# Substitutions in a minibinder against a Mycobacteroides PE domain-containing protein

The target was a PE domain-containing protein from Mycobacteroides.

Target sequence: MSWRNTASAEAQEALDTLLSTSIDLAVQNLQKSDSFIPFAVTVNAGQEHSLLSGAGEDAKQTIATLERELASQKDDLAAYALAYDTYVAALGSDAIEVRLQHREGAAMTVHAPYSKRGSIVEVGDLIAQSTTRTIW

Starting binder: SEKKRRDLRAAVQSRFPNVSDRVVEKMVDKLLDKVPVDVEYDEEGGPWKITFSNVDLLMEAYKEVEEEEQ

This is the structural model for those sequences.
């Protein structure tokens, strides 16, 4: 089931942009560190983009705080991506997990499996699946 | 303003924690020169927010400074 086939062209473009940016930022951090601080990238109805990040040391708490902040903006947002580092046992791999949601209804989780050797980060094929809507 | 610059620097450093102070300062210069940028801090130390016309500008600034610094 592909979100690309059921969303408007504008929604698809918005989600593609948020996904691409999220992966690029995560990869940059992973080139310099073993993990990255969770963050969110958003686009509002006026097509302005925002980057939200915490300064927290606990990833789970930071994700929860970002989720609360995203929910507080639900009337203004068109879409968001929430990105964090994870391990996917079914893939046997670390992955950048990106939760994407568009106000029109698309809700996806994307995994970008990666391996790291020193500063070299190799990202595999992206794996997308439908997920539960959270703020709309 | 000096407050906006200070807040943007802190936010960029938080996103790029292993990047030198010099690189961060140059990134801030490029961002402030290119587009209007708004930065919001949670006064309780919660998440910060940077608003751009296009979020790709952050990675573009990073790549430009890296090329300049070798």
């Amino acid at each position: 089931m592909s979100w690309r086939n059921t969303a408007s062209a504008e929604a698809q473009e918005a989600l593609d942009t948020l996904l691409s940016t999220s992966i690029d930022l995560a990869v940059q951090n992973l080139q310099k560190s073993d993990s990255f601080i969770p963050f969110a990238v958003t686009v509002n109805a006026g097509q302005e983009h925002s980057l939200l990040s915490g300064a927290g040391e606990d990833a789970k708490q930071t994700i929860a705080t970002l989720e609360r902040e995203l929910a507080s903006q639900k009337d203004d947002l068109a879409a968001y991506a929430l990105a964090y580092d994870t391990y996917v046992a079914a893939l046997g791999s670390d992955a950048i997990e990106v939760r994407l949601q568009h106000r029109e209804g698309a809700a996806m989780t994307v995994h970008a499996p990666y391996s790291k050797r020193g500063s070299i980060v190799e990202v595999g094929d992206l794996i997308a699946q439908s997920t539960t809507r959270t703020i709309w | 303003s000096e407050k906006k610059r200070r807040d943007l620097r802190a936010a960029v450093q938080s996103r790029f924690p292993n990047v030198s102070d010099r690189v961060v300062e140059k990134m801030v210069d490029k961002l402030l020169d290119k587009v209007p940028v708004d930065v919001e801090y949670d006064e309780e130390g919660g998440p910060w927010k940077i608003t751009f016309s296009n979020v790709d500008l952050l990675m573009e600034a990073y790549k430009e400074v890296e090329e300049e610094e070798q």

All structures and effects on binding described here came from a prediction model, not from laboratory tests.

## W48F and D56H

The W48F/D56H form of the binder was predicted to grip the target far less tightly than the start, which remained the working design. Binder W48, in strand 2, had rested against target L51 and S53, while binder D56, in helix 3, had hydrogen-bonded to target T21. The variant could not be placed reliably, so neither substitution could be singled out.

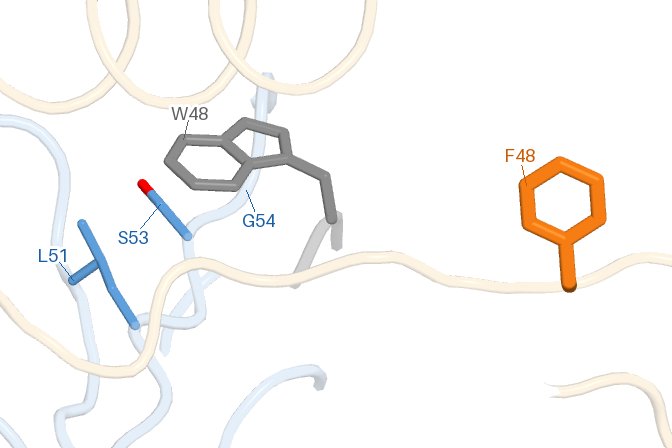
W48F overlaid on the earlier pose near target L51, S53 and G54, with the old side chain gray, the new one orange and target residues blue. In every panel, a dashed line is a polar contact in that particular model; the text follows the consensus of the predictions, so the two can differ.

## S14H

In the working design, S14H seemed inconsequential for predicted binding and was not kept. The helix 1 serine had only grazed target I37. The larger histidine leaned on it and hydrogen-bonded to the backbone of target G54, but binder W48 lost contact with target L51, perhaps cancelling the gain.

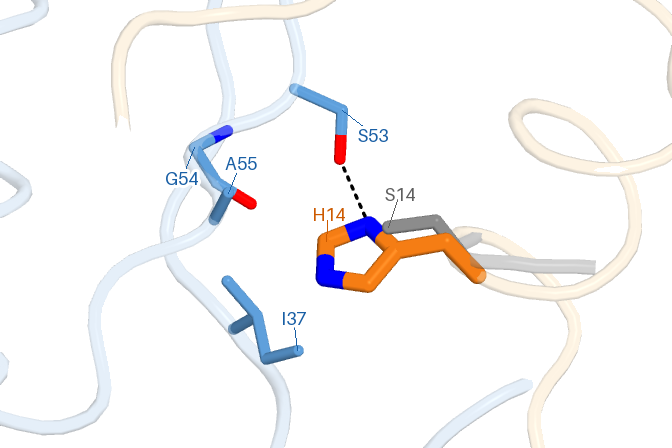
S14H beside target I37, S53, G54 and A55.

## T51N and D56N

The model suggested that T51N with D56N severely hindered recognition of the target. Binder T51, in strand 2, had touched target E48 and hydrogen-bonded to target S50. Asparagine generally suits strands less well than threonine, and D56N also altered the partner of target T21. With no trustworthy pose, either explanation remained possible.

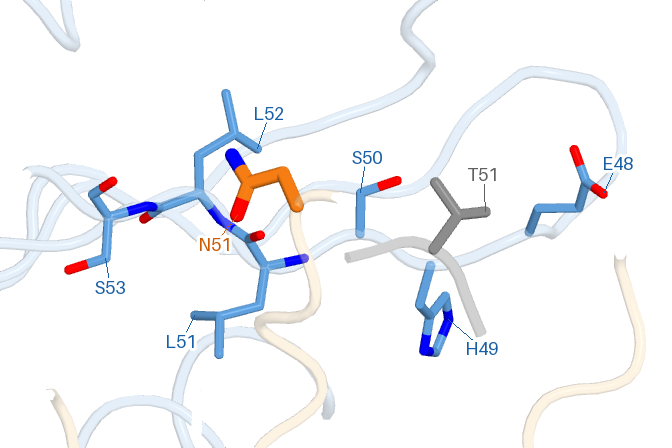
T51N overlaid on the earlier pose, along target residues E48 to S53.

## N54R

N54R appeared to hurt predicted binding. This binder loop asparagine had only brushed target H49, and the variant gave no dependable pose. A long, positive side chain may fit poorly here, but the contacts did not explain the loss.

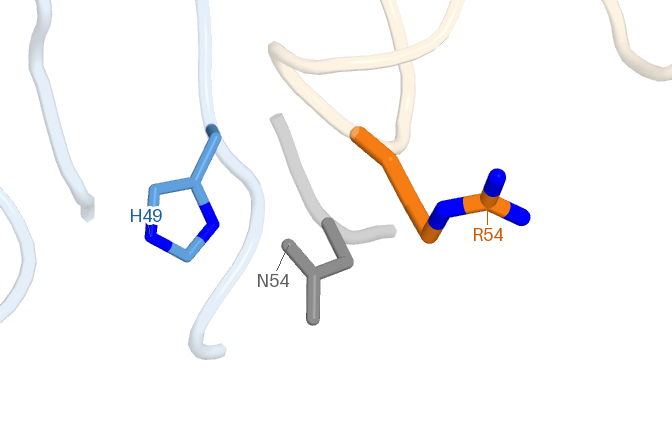
N54R near target H49.

## K49R and N54D

K49R with N54D weakened modelled binding and left the binder's placement uncertain. Binder K49, in strand 2, had lain across target S50 and L52 and hydrogen-bonded to target Q73. Arginine preserved the charge with a bulkier tip, while aspartate added a negative charge to the loop. Either could have been responsible.

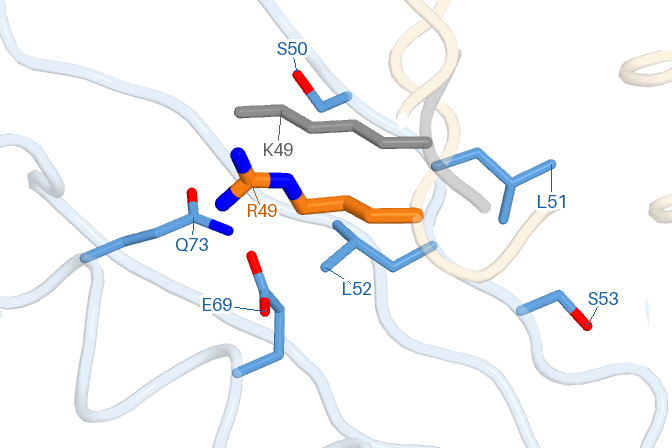
K49R overlaid on the earlier pose near target S50, L52, E69 and Q73.

## N18D and F52M

The N18D/F52M variant was expected to hold the target much less tightly. Binder N18, in a loop, had contacted target K32 and hydrogen-bonded to its backbone, while binder F52, in strand 2, had paired backbone to backbone with target H49. No reliable complex emerged to show what had failed, and the start was still the working design.

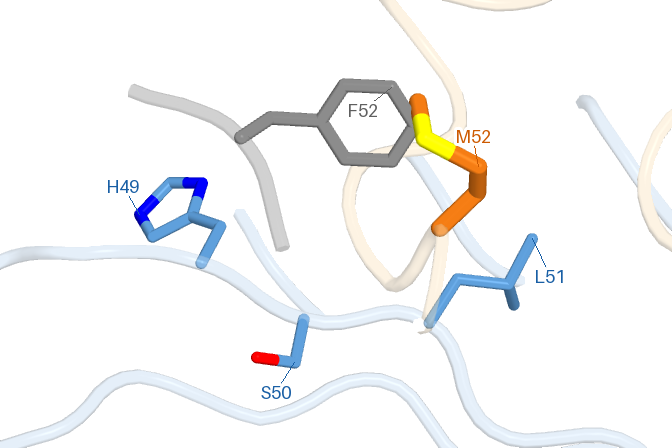
F52M overlaid on the earlier pose beside target H49, S50 and L51.

## P47I

Placed in the working design, P47I seemed highly favorable to predicted binding, and it was carried forward. The strand 2 proline had touched T65 and E69 on a target helix. Isoleucine kept the T65 contact and reached the hydrophobic target residues L52 and L66. Binder G46 also gained a backbone hydrogen bond with target A55, although binder W48 lost its packing against target L51 and S53. Isoleucine probably helped both by covering the leucines and by suiting a strand better than proline.

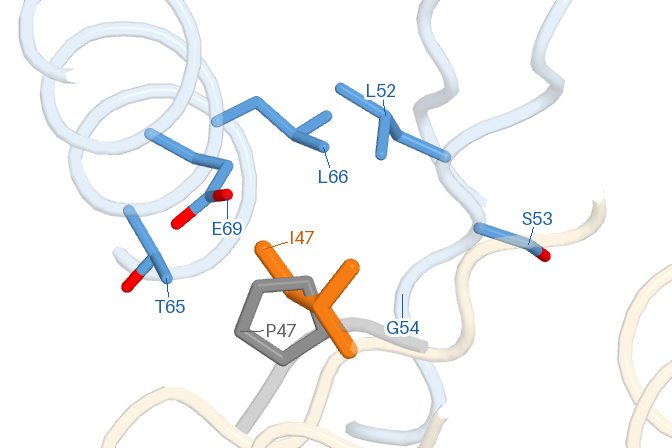
P47I among target L52, T65, L66 and E69.

## I47V

According to the model, I47V greatly hindered recognition, so the working design kept I47. Valine touched target S53 and E69 instead of L52, T65 and L66. It favors strands just as isoleucine does but is one carbon smaller, which suggested that reaching the target's leucines mattered beyond simply removing proline.

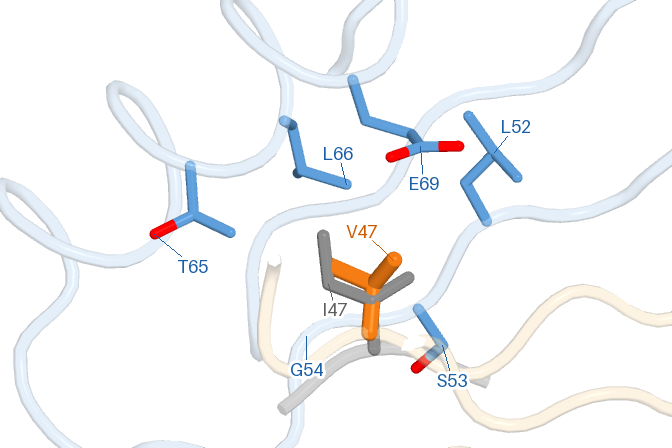
I47V near target L52, S53, T65, L66 and E69.

## R15K and N54Y

R15K with N54Y appeared to hurt computed binding badly, leaving no credible pose. From helix 1, binder R15 had hydrogen-bonded to target N29, S53 and the I37 backbone while lying against target F39 and L51. Lysine lacks arginine's flat array of hydrogen-bond donors and probably could not sustain that network. However, an earlier substitution at binder position 54 had been harmful alone, so the tyrosine may have contributed.

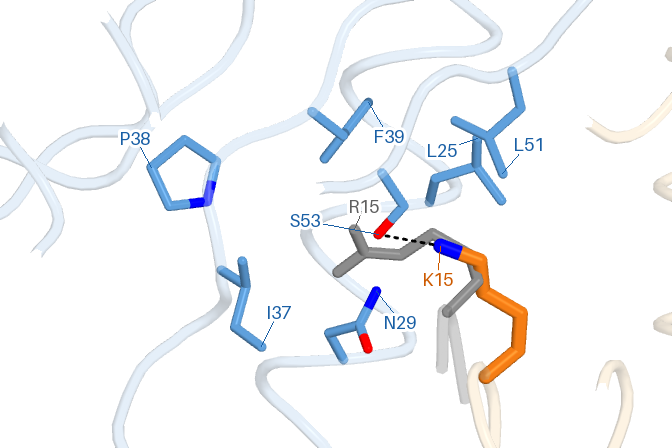
R15K among target N29, I37, F39, L51 and S53.

## S14H and F52M

S14H with F52M strengthened predicted binding, and both joined I47 in the working design. Binder S14 had by now acquired a hydrogen bond to the backbone of target G54. Histidine kept it and added packing and a hydrogen bond with target S53. Binder M52 preserved the backbone pairing with target H49, and binder L58 gained contact with target L51. Neither substitution was tested alone in this background, so the credit belonged to the pair.

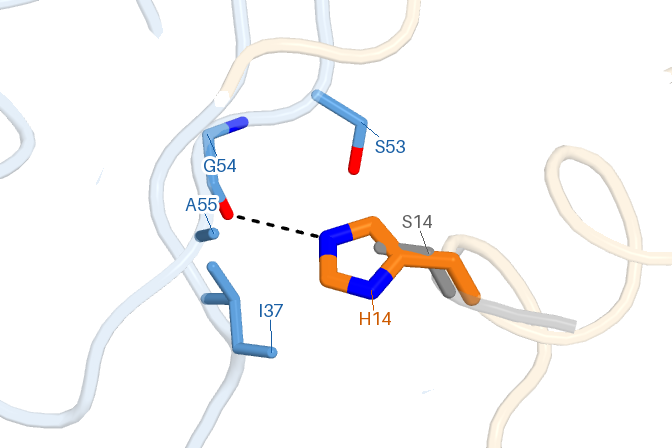
S14H with target I37, S53, G54 and A55.

## H14L and L32P

The H14L/L32P form gripped the target less tightly in the model. Binder L14 touched target A55 but had no polar group to replace histidine's hydrogen bonds to target S53 and G54. Binder position 32 made no lasting target contact before or after, though proline could have distorted helix 2. The binder shifted, and its I47 came off target L52. Either substitution might have caused this.

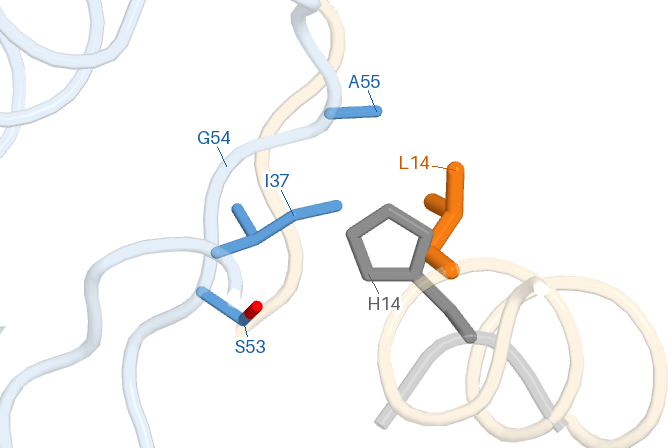
H14L near target S53, G54 and A55.

## D56F and M59D

D56F and M59D, both in helix 3, together seemed very unfavorable to predicted binding. Phenylalanine gave up the hydrogen bond to target T21 and scarcely reached that residue. Binder M59 had covered target D24, L25 and Q28. Aspartate hydrogen-bonded to Q28 but abandoned L25 and put a negative charge near D24. Repulsion and lost hydrophobic contact were plausible causes, alongside the missing T21 bond.

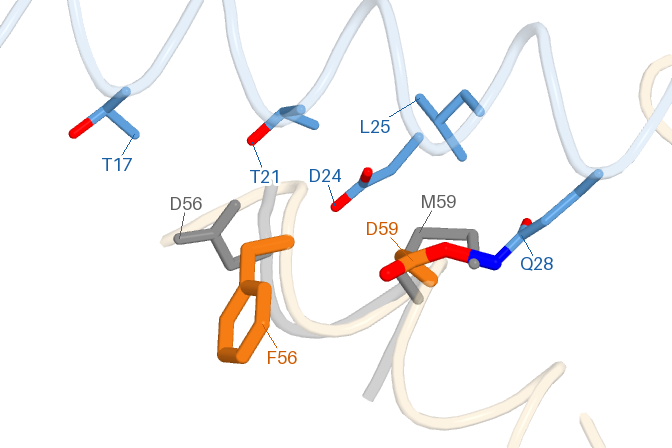
M59D and D56F facing target T21, D24, L25 and Q28.

## I50Q

The model indicated that I50Q sharply impaired recognition of the target. This strand 2 position kept its backbone hydrogen bond with target L51, yet the binder moved and its R15 lost hydrogen bonds to target N29 and I37. A hydrophobic side chain here may have supported the fold that presented strand 2 and helix 1 to the target together.

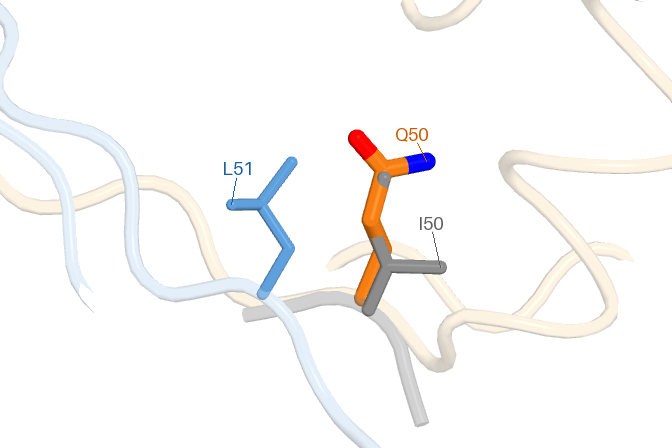
I50Q beside target L51.

## H14T and V55T

H14T with V55T seemed to matter little for predicted binding, and neither was kept. Binder T14 touched target A55 but lacked histidine's bonds to target S53 and G54. In helix 3, binder V55 had contacted target T21, V41 and H49. The similarly shaped threonine kept V41 and H49 and added target S50 and L51, while losing T21 and the backbone hydrogen bond to H49. Gains and losses may have balanced.

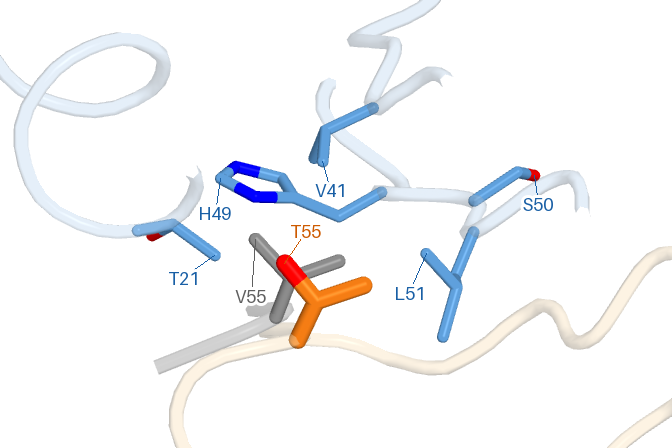
V55T among target T21, V41, H49, S50 and L51.

## S53D

S53D left modelled binding essentially unchanged and was not adopted. The binder's loop serine had only skimmed target Q47 and H49, and aspartate stayed just as peripheral. It probably sat too loosely against target E48 for their like charges to matter.

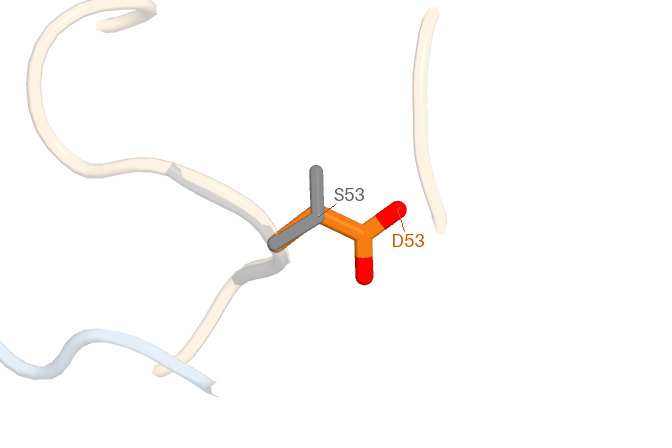
S53D on the binder, with no target residue near enough to draw.

## G45D and I50E

The G45D/I50E variant was predicted to hold the target far more loosely. Binder G45, in a loop, had hardly met target T65. Aspartate formed a salt bridge with target R68 but also approached the negative target E69. Binder E50 kept its backbone bond with target L51 and leaned on that residue. As with I50Q, the pose changed and binder R15 lost hydrogen bonds, consistent with polarity at position 50 being disruptive, although G45D could have contributed.

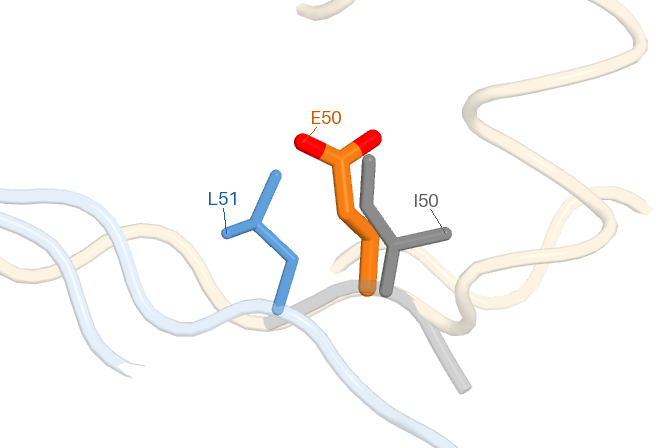
I50E beside target L51.

## G45K and I50L

G45K with I50L seemed to have little consequence for computed binding, so the working design stood. Binder K45 formed a salt bridge with target E69, while binder L50 kept the backbone pairing with target L51 and nestled against it. Binder H14 lost its hydrogen bond to target S53. The result fitted a hydrophobic preference at position 50, though the salt bridge could have masked a cost of leucine.

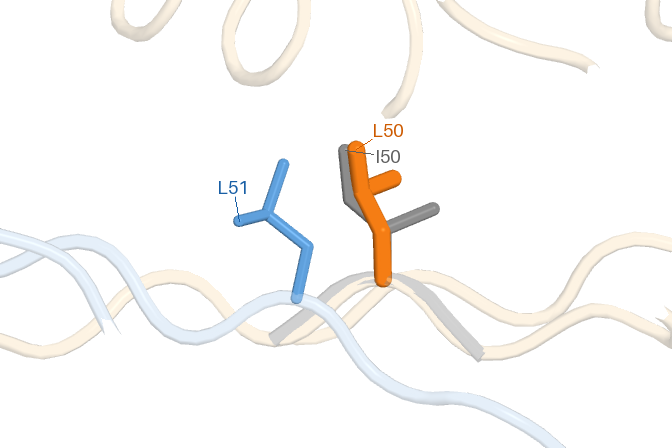
I50L beside target L51.

## T51A

The model suggested that T51A strongly hindered recognition. Alanine lost threonine's packing against target E48 and its hydrogen bond to target S50, making only glancing contact with target H49 and S50. Farther away, binder R15 lost its backbone hydrogen bond to target N29. Threonine's hydroxyl and branched, strand-favoring shape probably both mattered, in keeping with the earlier variant containing T51N.

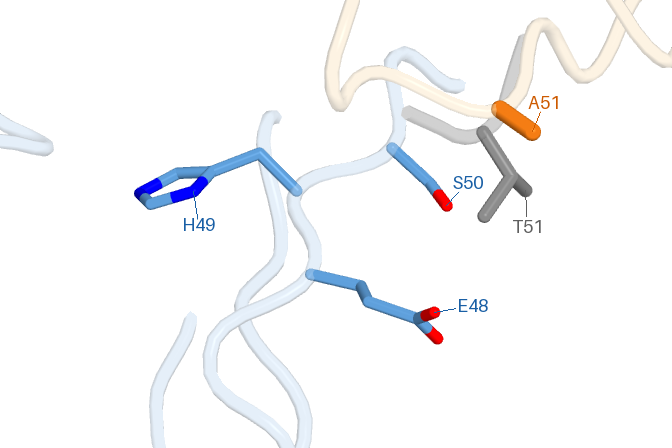
T51A opposite target E48, H49 and S50.

## M59V and K63R

M59V with K63R appeared to help predicted binding, and both helix 3 substitutions were kept. Binder V59 retained methionine's contacts with target D24, L25 and Q28, and its backbone gained a hydrogen bond to Q28. Binder K63 had made no consistent contact, and arginine only grazed target Q28. Binder R15 gained packing against target L25 and I37, although binder F16 lost contact with target Q28. The compact valine may have let the helix settle closer, but its effect was not isolated.

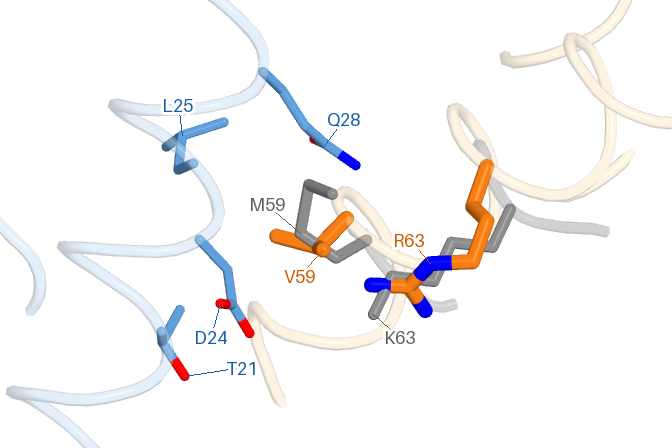
M59V and K63R with target T21, D24, L25 and Q28.

## The best design and what the predictions favored

The best design combined S14H, P47I, F52M, M59V and K63R. It was predicted to bind far better than the start, with a confidently modelled interface.

Its sequence: SEKKRRDLRAAVQHRFPNVSDRVVEKMVDKLLDKVPVDVEYDEEGGIWKITMSNVDLLVEAYREVEEEEQ

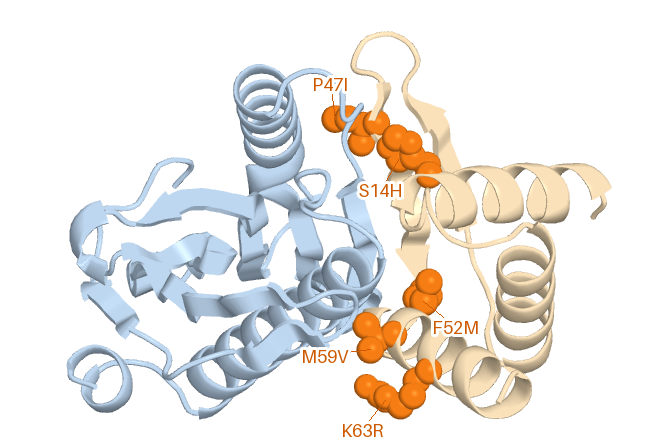
The whole final complex, with the target pale blue, the binder pale orange and side chains that differ from the start as orange spheres.

The predictions favored a binder strand whose positions 48, 50 and 52 paired through the backbone with target S53, L51 and H49. Single substitutions gave the clearest evidence along this strand. Position 47 did best with isoleucine, which reached target L52 and L66. Position 51 favored threonine against target E48 and S50, and position 50 appeared to need a hydrophobic side chain such as isoleucine or leucine.

Around the strand, the evidence came mostly from paired substitutions and was less certain. The favored binder had arginine at 15 to bond with target N29, I37 and S53, and a hydrophobic residue at 59 over target L25. It also kept a small branched residue at 55 against target V41, aspartate at 56 for target T21, and asparagine at 18 and 54. Binder positions 14 and 53 tolerated some variation.

On the binder, the predictions argued against proline or valine at 47, polar residues at 50, alanine at 51 and arginine at 54. More tentatively, they discouraged lysine at 15, proline within helix 2 and a negative charge at 59 beside target D24.